The target is ribosome maturation factor RimM from Sphingomonadaceae, or possibly one domain of it: MPTDKPVTLAVVAGAHGVTGEVRLKLFGEGVAALKRYRAFNDSALTVEKLREDGKGGAVARLAGVTDRNAAEALRGTLLTV

The starting binder is an antibody Fv: VH: QVQLQQSGAELVRPGTSVKISCKASGYAFAFYDMGWVKQRPGHGLEWIGDIFGAVAETNYNEKFKGKATLTADTSSSTAYMQLSSLTSEDSAVYFCATDIDESEYWGQGTTLTVSS VL: DIQMTQSSSSFSVSLGDRTTITCKASEDIKEFLAWFQQKPGNAPRLLISGATTLQTGVPSRFSGSGSGKDYTLSITSLQTEDVATYYCQQHKTSRETFGGGTKLEIK

Residues are numbered sequentially along each chain. The site on the target spans strand residues Val11 to Ala13, Arg23, Lys25, Leu26, Glu52 to Gly54, Gly76 and Leu78, loop residues Phe27, Glu29, Lys55, Gly56 and Arg75, and helical Arg68 and Glu72. All structures and binding changes described here come from computation, and none has been observed experimentally. Each variant is compared with the template, the best design up to that point.

## Heavy-chain Tyr32Asp

The predicted effect of heavy-chain Tyr32Asp on affinity is detrimental. In CDR-H1, the tyrosine lies against target Arg23 and hydrogen-bonds to it. Aspartate forms a salt bridge instead, but heavy-chain Phe31 loses its backbone hydrogen bond to Arg23, and heavy-chain Asp99 no longer rests against target Lys55. The new charge pair apparently cannot repay these losses.

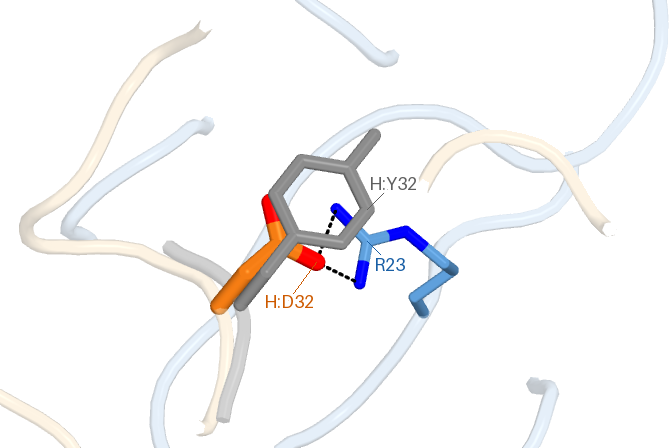
Heavy-chain Tyr32Asp beside target Arg23, with the old side chain gray, the new one orange and target residues blue. These views use one predicted model apiece and draw its polar contacts as dashes; only those that persist from model to model count as bonds in the text.

## Light-chain Phe32Thr

In the light-chain Phe32Thr variant, the modelled interaction is greatly weakened. This CDR-L1 ring covers target Gly54, and with threonine the complex cannot be placed reliably. Glycine leaves the backbone exposed, which probably suits a broad, flat ring better than a short, branched side chain.

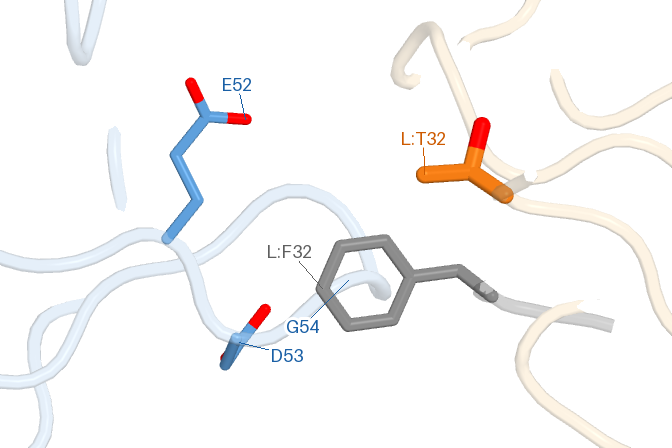
Light-chain Phe32Thr near target Glu52, Asp53 and Gly54.

## Heavy-chain Phe52Gln

Heavy-chain Phe52Gln diminishes predicted binding. The CDR-H2 phenylalanine sits against target Val11, Ala13 and Lys25, whereas the glutamine variant has no dependable binding geometry. A flexible polar amide is presumably a poor match for this largely nonpolar patch.

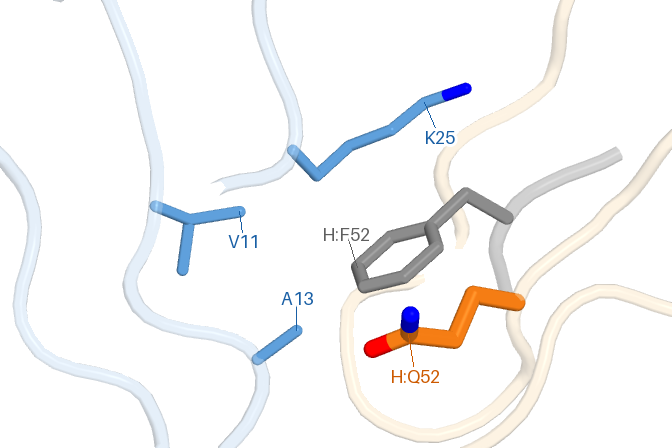
Heavy-chain Phe52Gln, laid onto the earlier design's pose, with target Val11, Ala13 and Lys25.

## Light-chain His91Tyr

We turn to light-chain His91Tyr, which is predicted to help binding greatly. In CDR-L3, histidine contacts target Gly54 and hydrogen-bonds to its backbone. Tyrosine gives up both interactions, keeps the backbone-to-backbone hydrogen bond with target Lys55, and lies against that lysine. Light-chain Glu96 also gains contact and a salt bridge with Lys55, while heavy-chain Asp99 loses its close fit there but remains paired by charge.

The gain plausibly comes from better enclosure of the lysine, with a ring along its hydrocarbon stem and acids near its tip. This variant becomes the template.

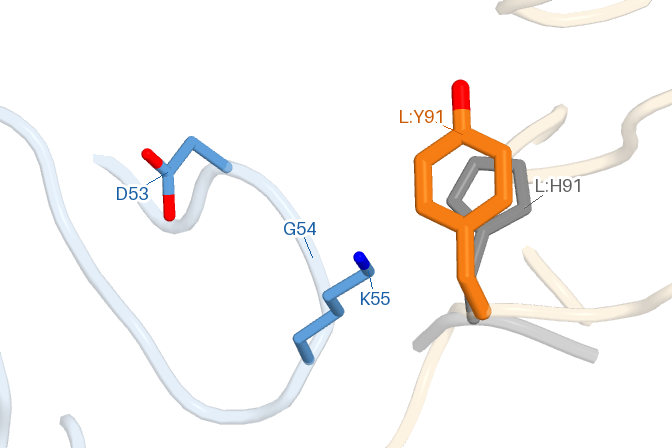
Light-chain His91Tyr with target Asp53, Gly54 and Lys55.

## Heavy-chain Tyr32His

No appreciable effect on affinity is expected from heavy-chain Tyr32His. Histidine keeps the hydrogen bond to target Arg23, though not the tyrosine's snug contact. Together with the aspartate result, this suggests that a polar ring serves here better than a short acid. The template retains tyrosine.

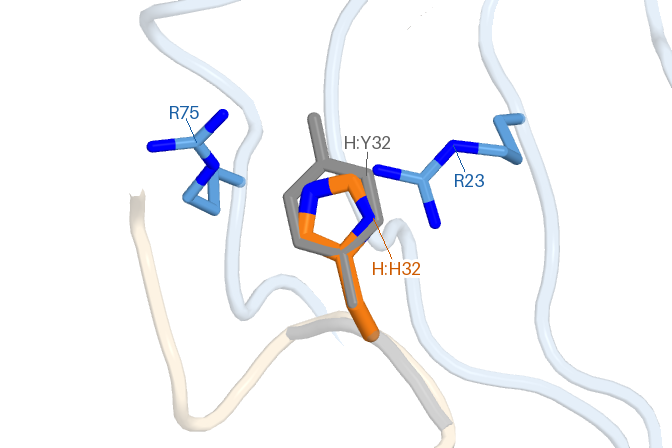
Heavy-chain Tyr32His near target Arg23 and Arg75.

## Heavy-chain Phe31His

With heavy-chain Phe31His, the computed interaction is much weaker. This CDR-H1 phenylalanine nestles against target Ala13, Arg75 and Gly76 while its backbone bonds to Arg23. The histidine variant yields no trustworthy arrangement, so a smaller, more polar ring seems inadequate on this surface.

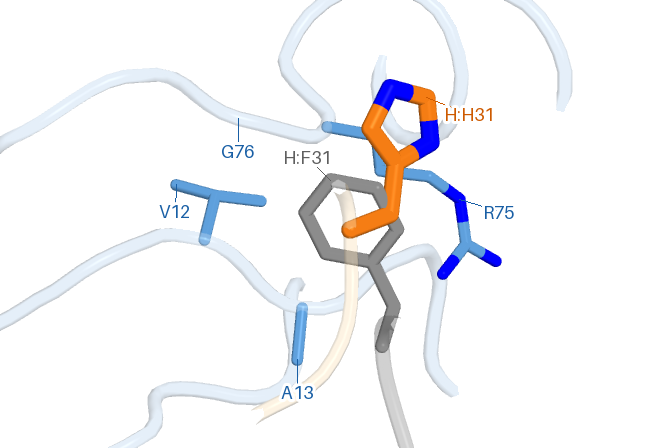
Heavy-chain Phe31His with target Val12, Ala13, Arg75 and Gly76.

## Heavy-chain Glu57Phe

Heavy-chain Glu57Phe enhances predicted binding. In the current template, this CDR-H2 glutamate rests against target Lys25 and Phe27 without forming a salt bridge. Phenylalanine meets the same residues, so the benefit likely comes from presenting a nonpolar group to the lysine stem and the target's ring. The swap is carried forward.

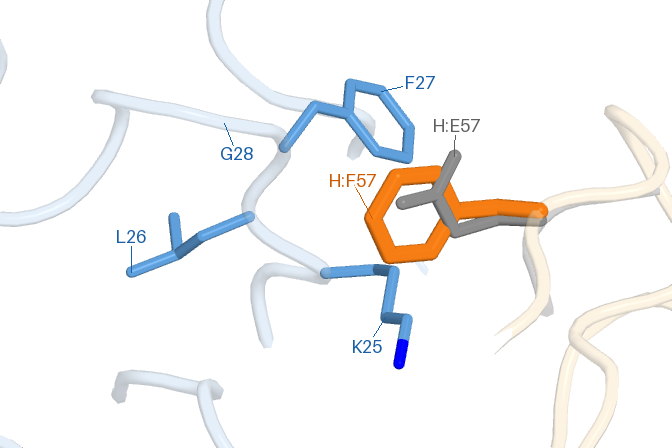
Heavy-chain Glu57Phe beside target Lys25, Leu26, Phe27 and Gly28.

## Heavy-chain Tyr32His with Phe57 present

Heavy-chain Tyr32His, tried on the updated template, again leaves predicted binding essentially unchanged. As before, the hydrogen bond to target Arg23 survives without the tyrosine's close contact, and the swap is not adopted.

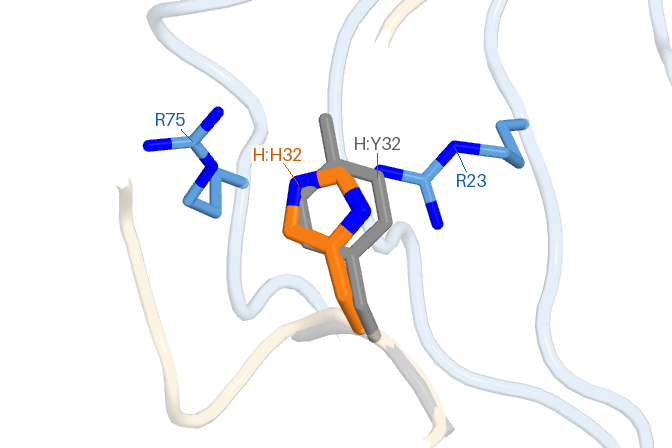
Heavy-chain Tyr32His with target Arg23 and Arg75.

## Heavy-chain Asp33Phe/Asp99Asn and light-chain Ser94Arg

The expected effect of heavy-chain Asp33Phe/Asp99Asn with light-chain Ser94Arg is strongly detrimental. In the template, heavy-chain Asp33 and Asp99 form salt bridges with target Lys25 and Lys55, respectively, and light-chain Ser94 grazes Lys55 and Gly56. The variant cannot be positioned with confidence. Removing both acids while adding a positive charge near Lys55 plausibly spoils the charge match, but no single swap can be blamed.

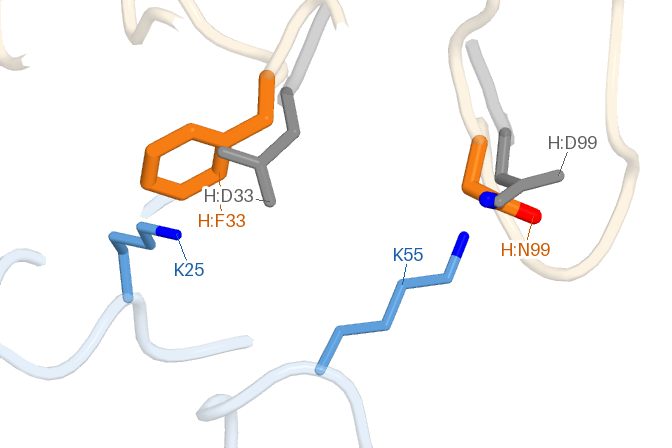
Heavy-chain Asp33Phe/Asp99Asn, laid onto the earlier design's pose, with target Lys25 and Lys55.

## Heavy-chain Asp101Glu

In the heavy-chain Asp101Glu variant, the modelled interaction is preserved. The CDR-H3 aspartate only brushes target Arg68. The longer glutamate reaches it to form a salt bridge but also approaches target Glu72, so attraction and repulsion may cancel. The template is unchanged.

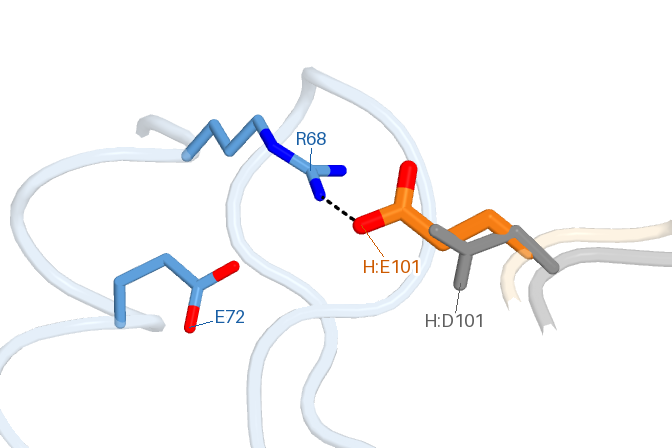
Heavy-chain Asp101Glu near target Arg68 and Glu72.

## Heavy-chain Tyr32Gln and light-chain Phe32Tyr/Lys92Arg

Combining heavy-chain Tyr32Gln with light-chain Phe32Tyr/Lys92Arg sharply diminishes predicted binding. In the template, heavy-chain Tyr32 engages target Arg23, light-chain Phe32 lies across target Glu52 to Gly54, and light-chain Lys92 forms a salt bridge with Glu52. No reliable complex emerges for the variant. Although the light-chain swaps look conservative, all three alter existing contacts, and their effects cannot be separated.

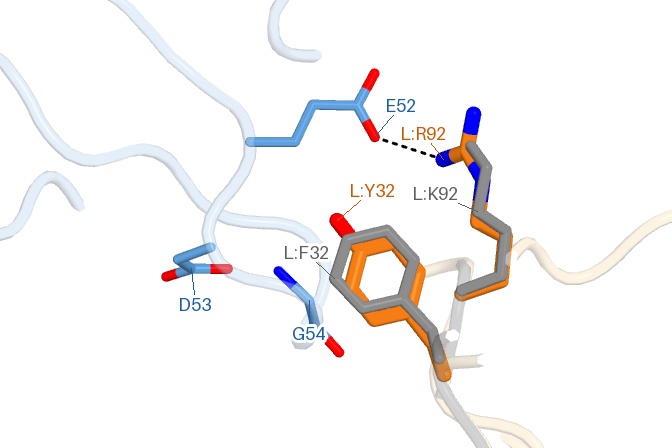
Light-chain Phe32Tyr/Lys92Arg with target Glu52, Asp53 and Gly54.

## Heavy-chain Phe57Ile/Asp101Glu and light-chain Thr52Ser

We next consider heavy-chain Phe57Ile/Asp101Glu with light-chain Thr52Ser, which is predicted to help binding. Isoleucine keeps the contacts with target Lys25 and Phe27, suggesting that this position need not be aromatic. Glu101 again pairs with target Arg68 close to Glu72, and light-chain position 52 in CDR-L2 makes no lasting contact as either residue.

Asp101Glu was neutral alone, which makes isoleucine a plausible contributor, but no variant isolates it. All three swaps enter the template.

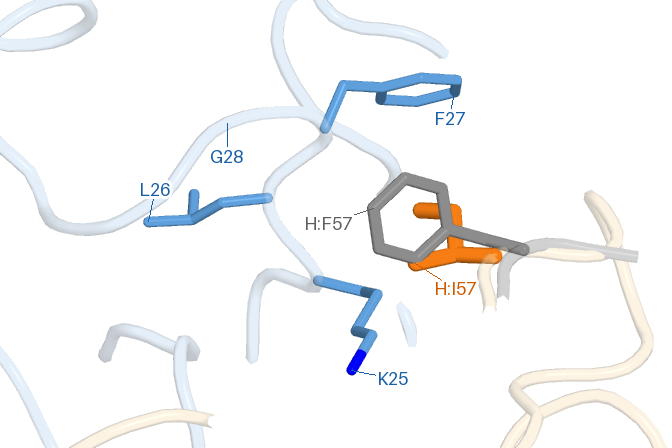
Heavy-chain Phe57Ile beside target Lys25, Leu26, Phe27 and Gly28.

## Light-chain Ser94Lys

The computed effect of light-chain Ser94Lys on affinity is unfavorable. In the current template, this CDR-L3 serine hydrogen-bonds to target Glu29. Lysine loses that bond and lies against target Lys55 and Gly56 instead. The lost bond and a positive charge beside Lys55 may both contribute, consistent with the earlier variant containing arginine here.

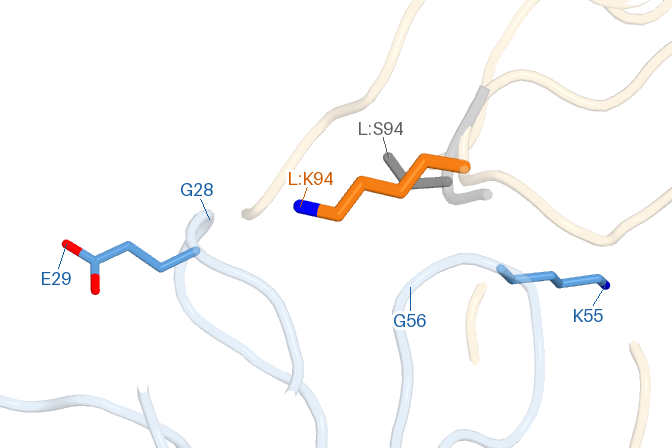
Light-chain Ser94Lys with target Gly28, Glu29, Lys55 and Gly56.

## Heavy-chain Gly53Ala

In the heavy-chain Gly53Ala variant, the predicted interaction is maintained. Neither residue makes a persistent target contact from this CDR-H2 position, so the added methyl group seems tolerated but unproductive. Glycine is kept.

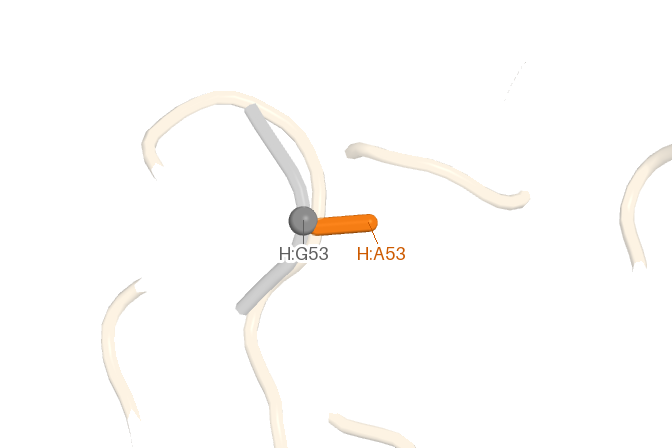
Heavy-chain Gly53Ala, with no target residue close enough to be drawn.

## Heavy-chain Phe52Trp/Val55Trp and light-chain Thr93Leu

Heavy-chain Phe52Trp/Val55Trp with light-chain Thr93Leu greatly reduces predicted binding. In the template, heavy-chain Phe52 meets target Val11, Ala13 and Lys25, heavy-chain Val55 meets Phe27, and light-chain Thr93 skims Lys55 and Gly56. The variant's placement is uncertain. Two tryptophans may overcrowd CDR-H2, although the leucine could also be responsible.

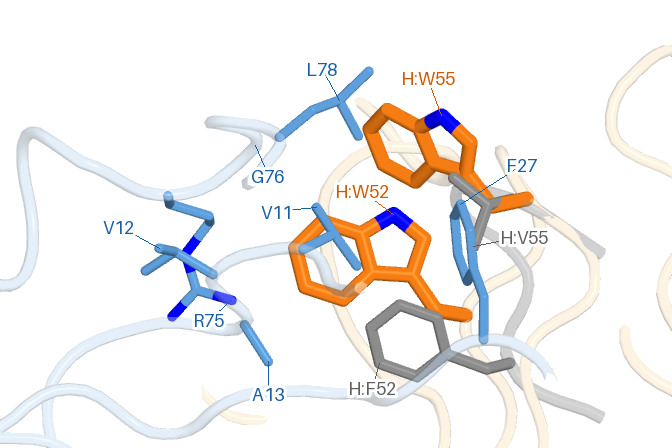
Heavy-chain Phe52Trp/Val55Trp with target residues including Val11, Ala13, Phe27, Arg75 and Leu78.

## The resulting design

The best design carries heavy-chain Glu57Ile/Asp101Glu and light-chain Thr52Ser/His91Tyr: VH: QVQLQQSGAELVRPGTSVKISCKASGYAFAFYDMGWVKQRPGHGLEWIGDIFGAVAITNYNEKFKGKATLTADTSSSTAYMQLSSLTSEDSAVYFCATDIEESEYWGQGTTLTVSS VL: DIQMTQSSSSFSVSLGDRTTITCKASEDIKEFLAWFQQKPGNAPRLLISGASTLQTGVPSRFSGSGSGKDYTLSITSLQTEDVATYYCQQYKTSRETFGGGTKLEIK

It is predicted to bind far better than the starting Fv, with a confidently modelled interface.

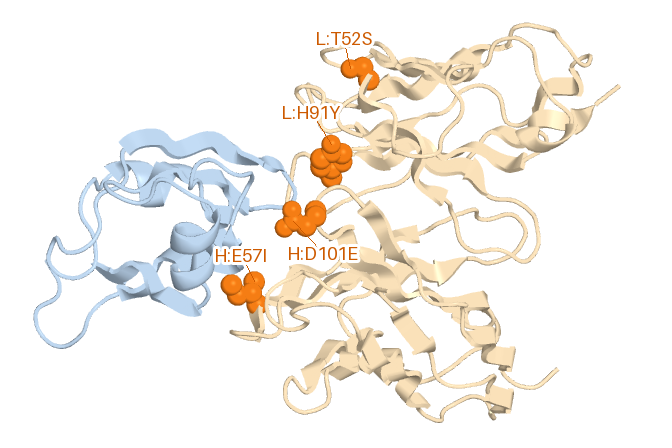
The whole final complex, with the target pale blue, the binder pale orange and side chains that differ from the start as orange spheres.

## What the target wants

The predictions favor phenylalanine at heavy-chain 31 and 52, on the patch around target Ala13, and at light-chain 32, over target Gly54. They favor tyrosine at light-chain 91 against target Lys55, and a nonpolar side chain at heavy-chain 57, beside Val55, facing target Phe27. Heavy-chain 32 accepts tyrosine or histidine as a hydrogen-bonding partner for target Arg23.

Around these residues, the preferred design keeps heavy-chain Asp33 and Asp99 opposite target Lys25 and Lys55, light-chain Lys30 and Lys92 opposite target Glu52, and light-chain Ser94 bonded to target Glu29. The individual worth of those charge pairs is untested.

The predictions discourage smaller or more polar replacements for the three phenylalanines, a positive charge at light-chain 94 and, less certainly, extra bulk in CDR-H2. They also give no automatic reward to a new salt bridge, particularly one that costs existing contacts or lies beside a like charge.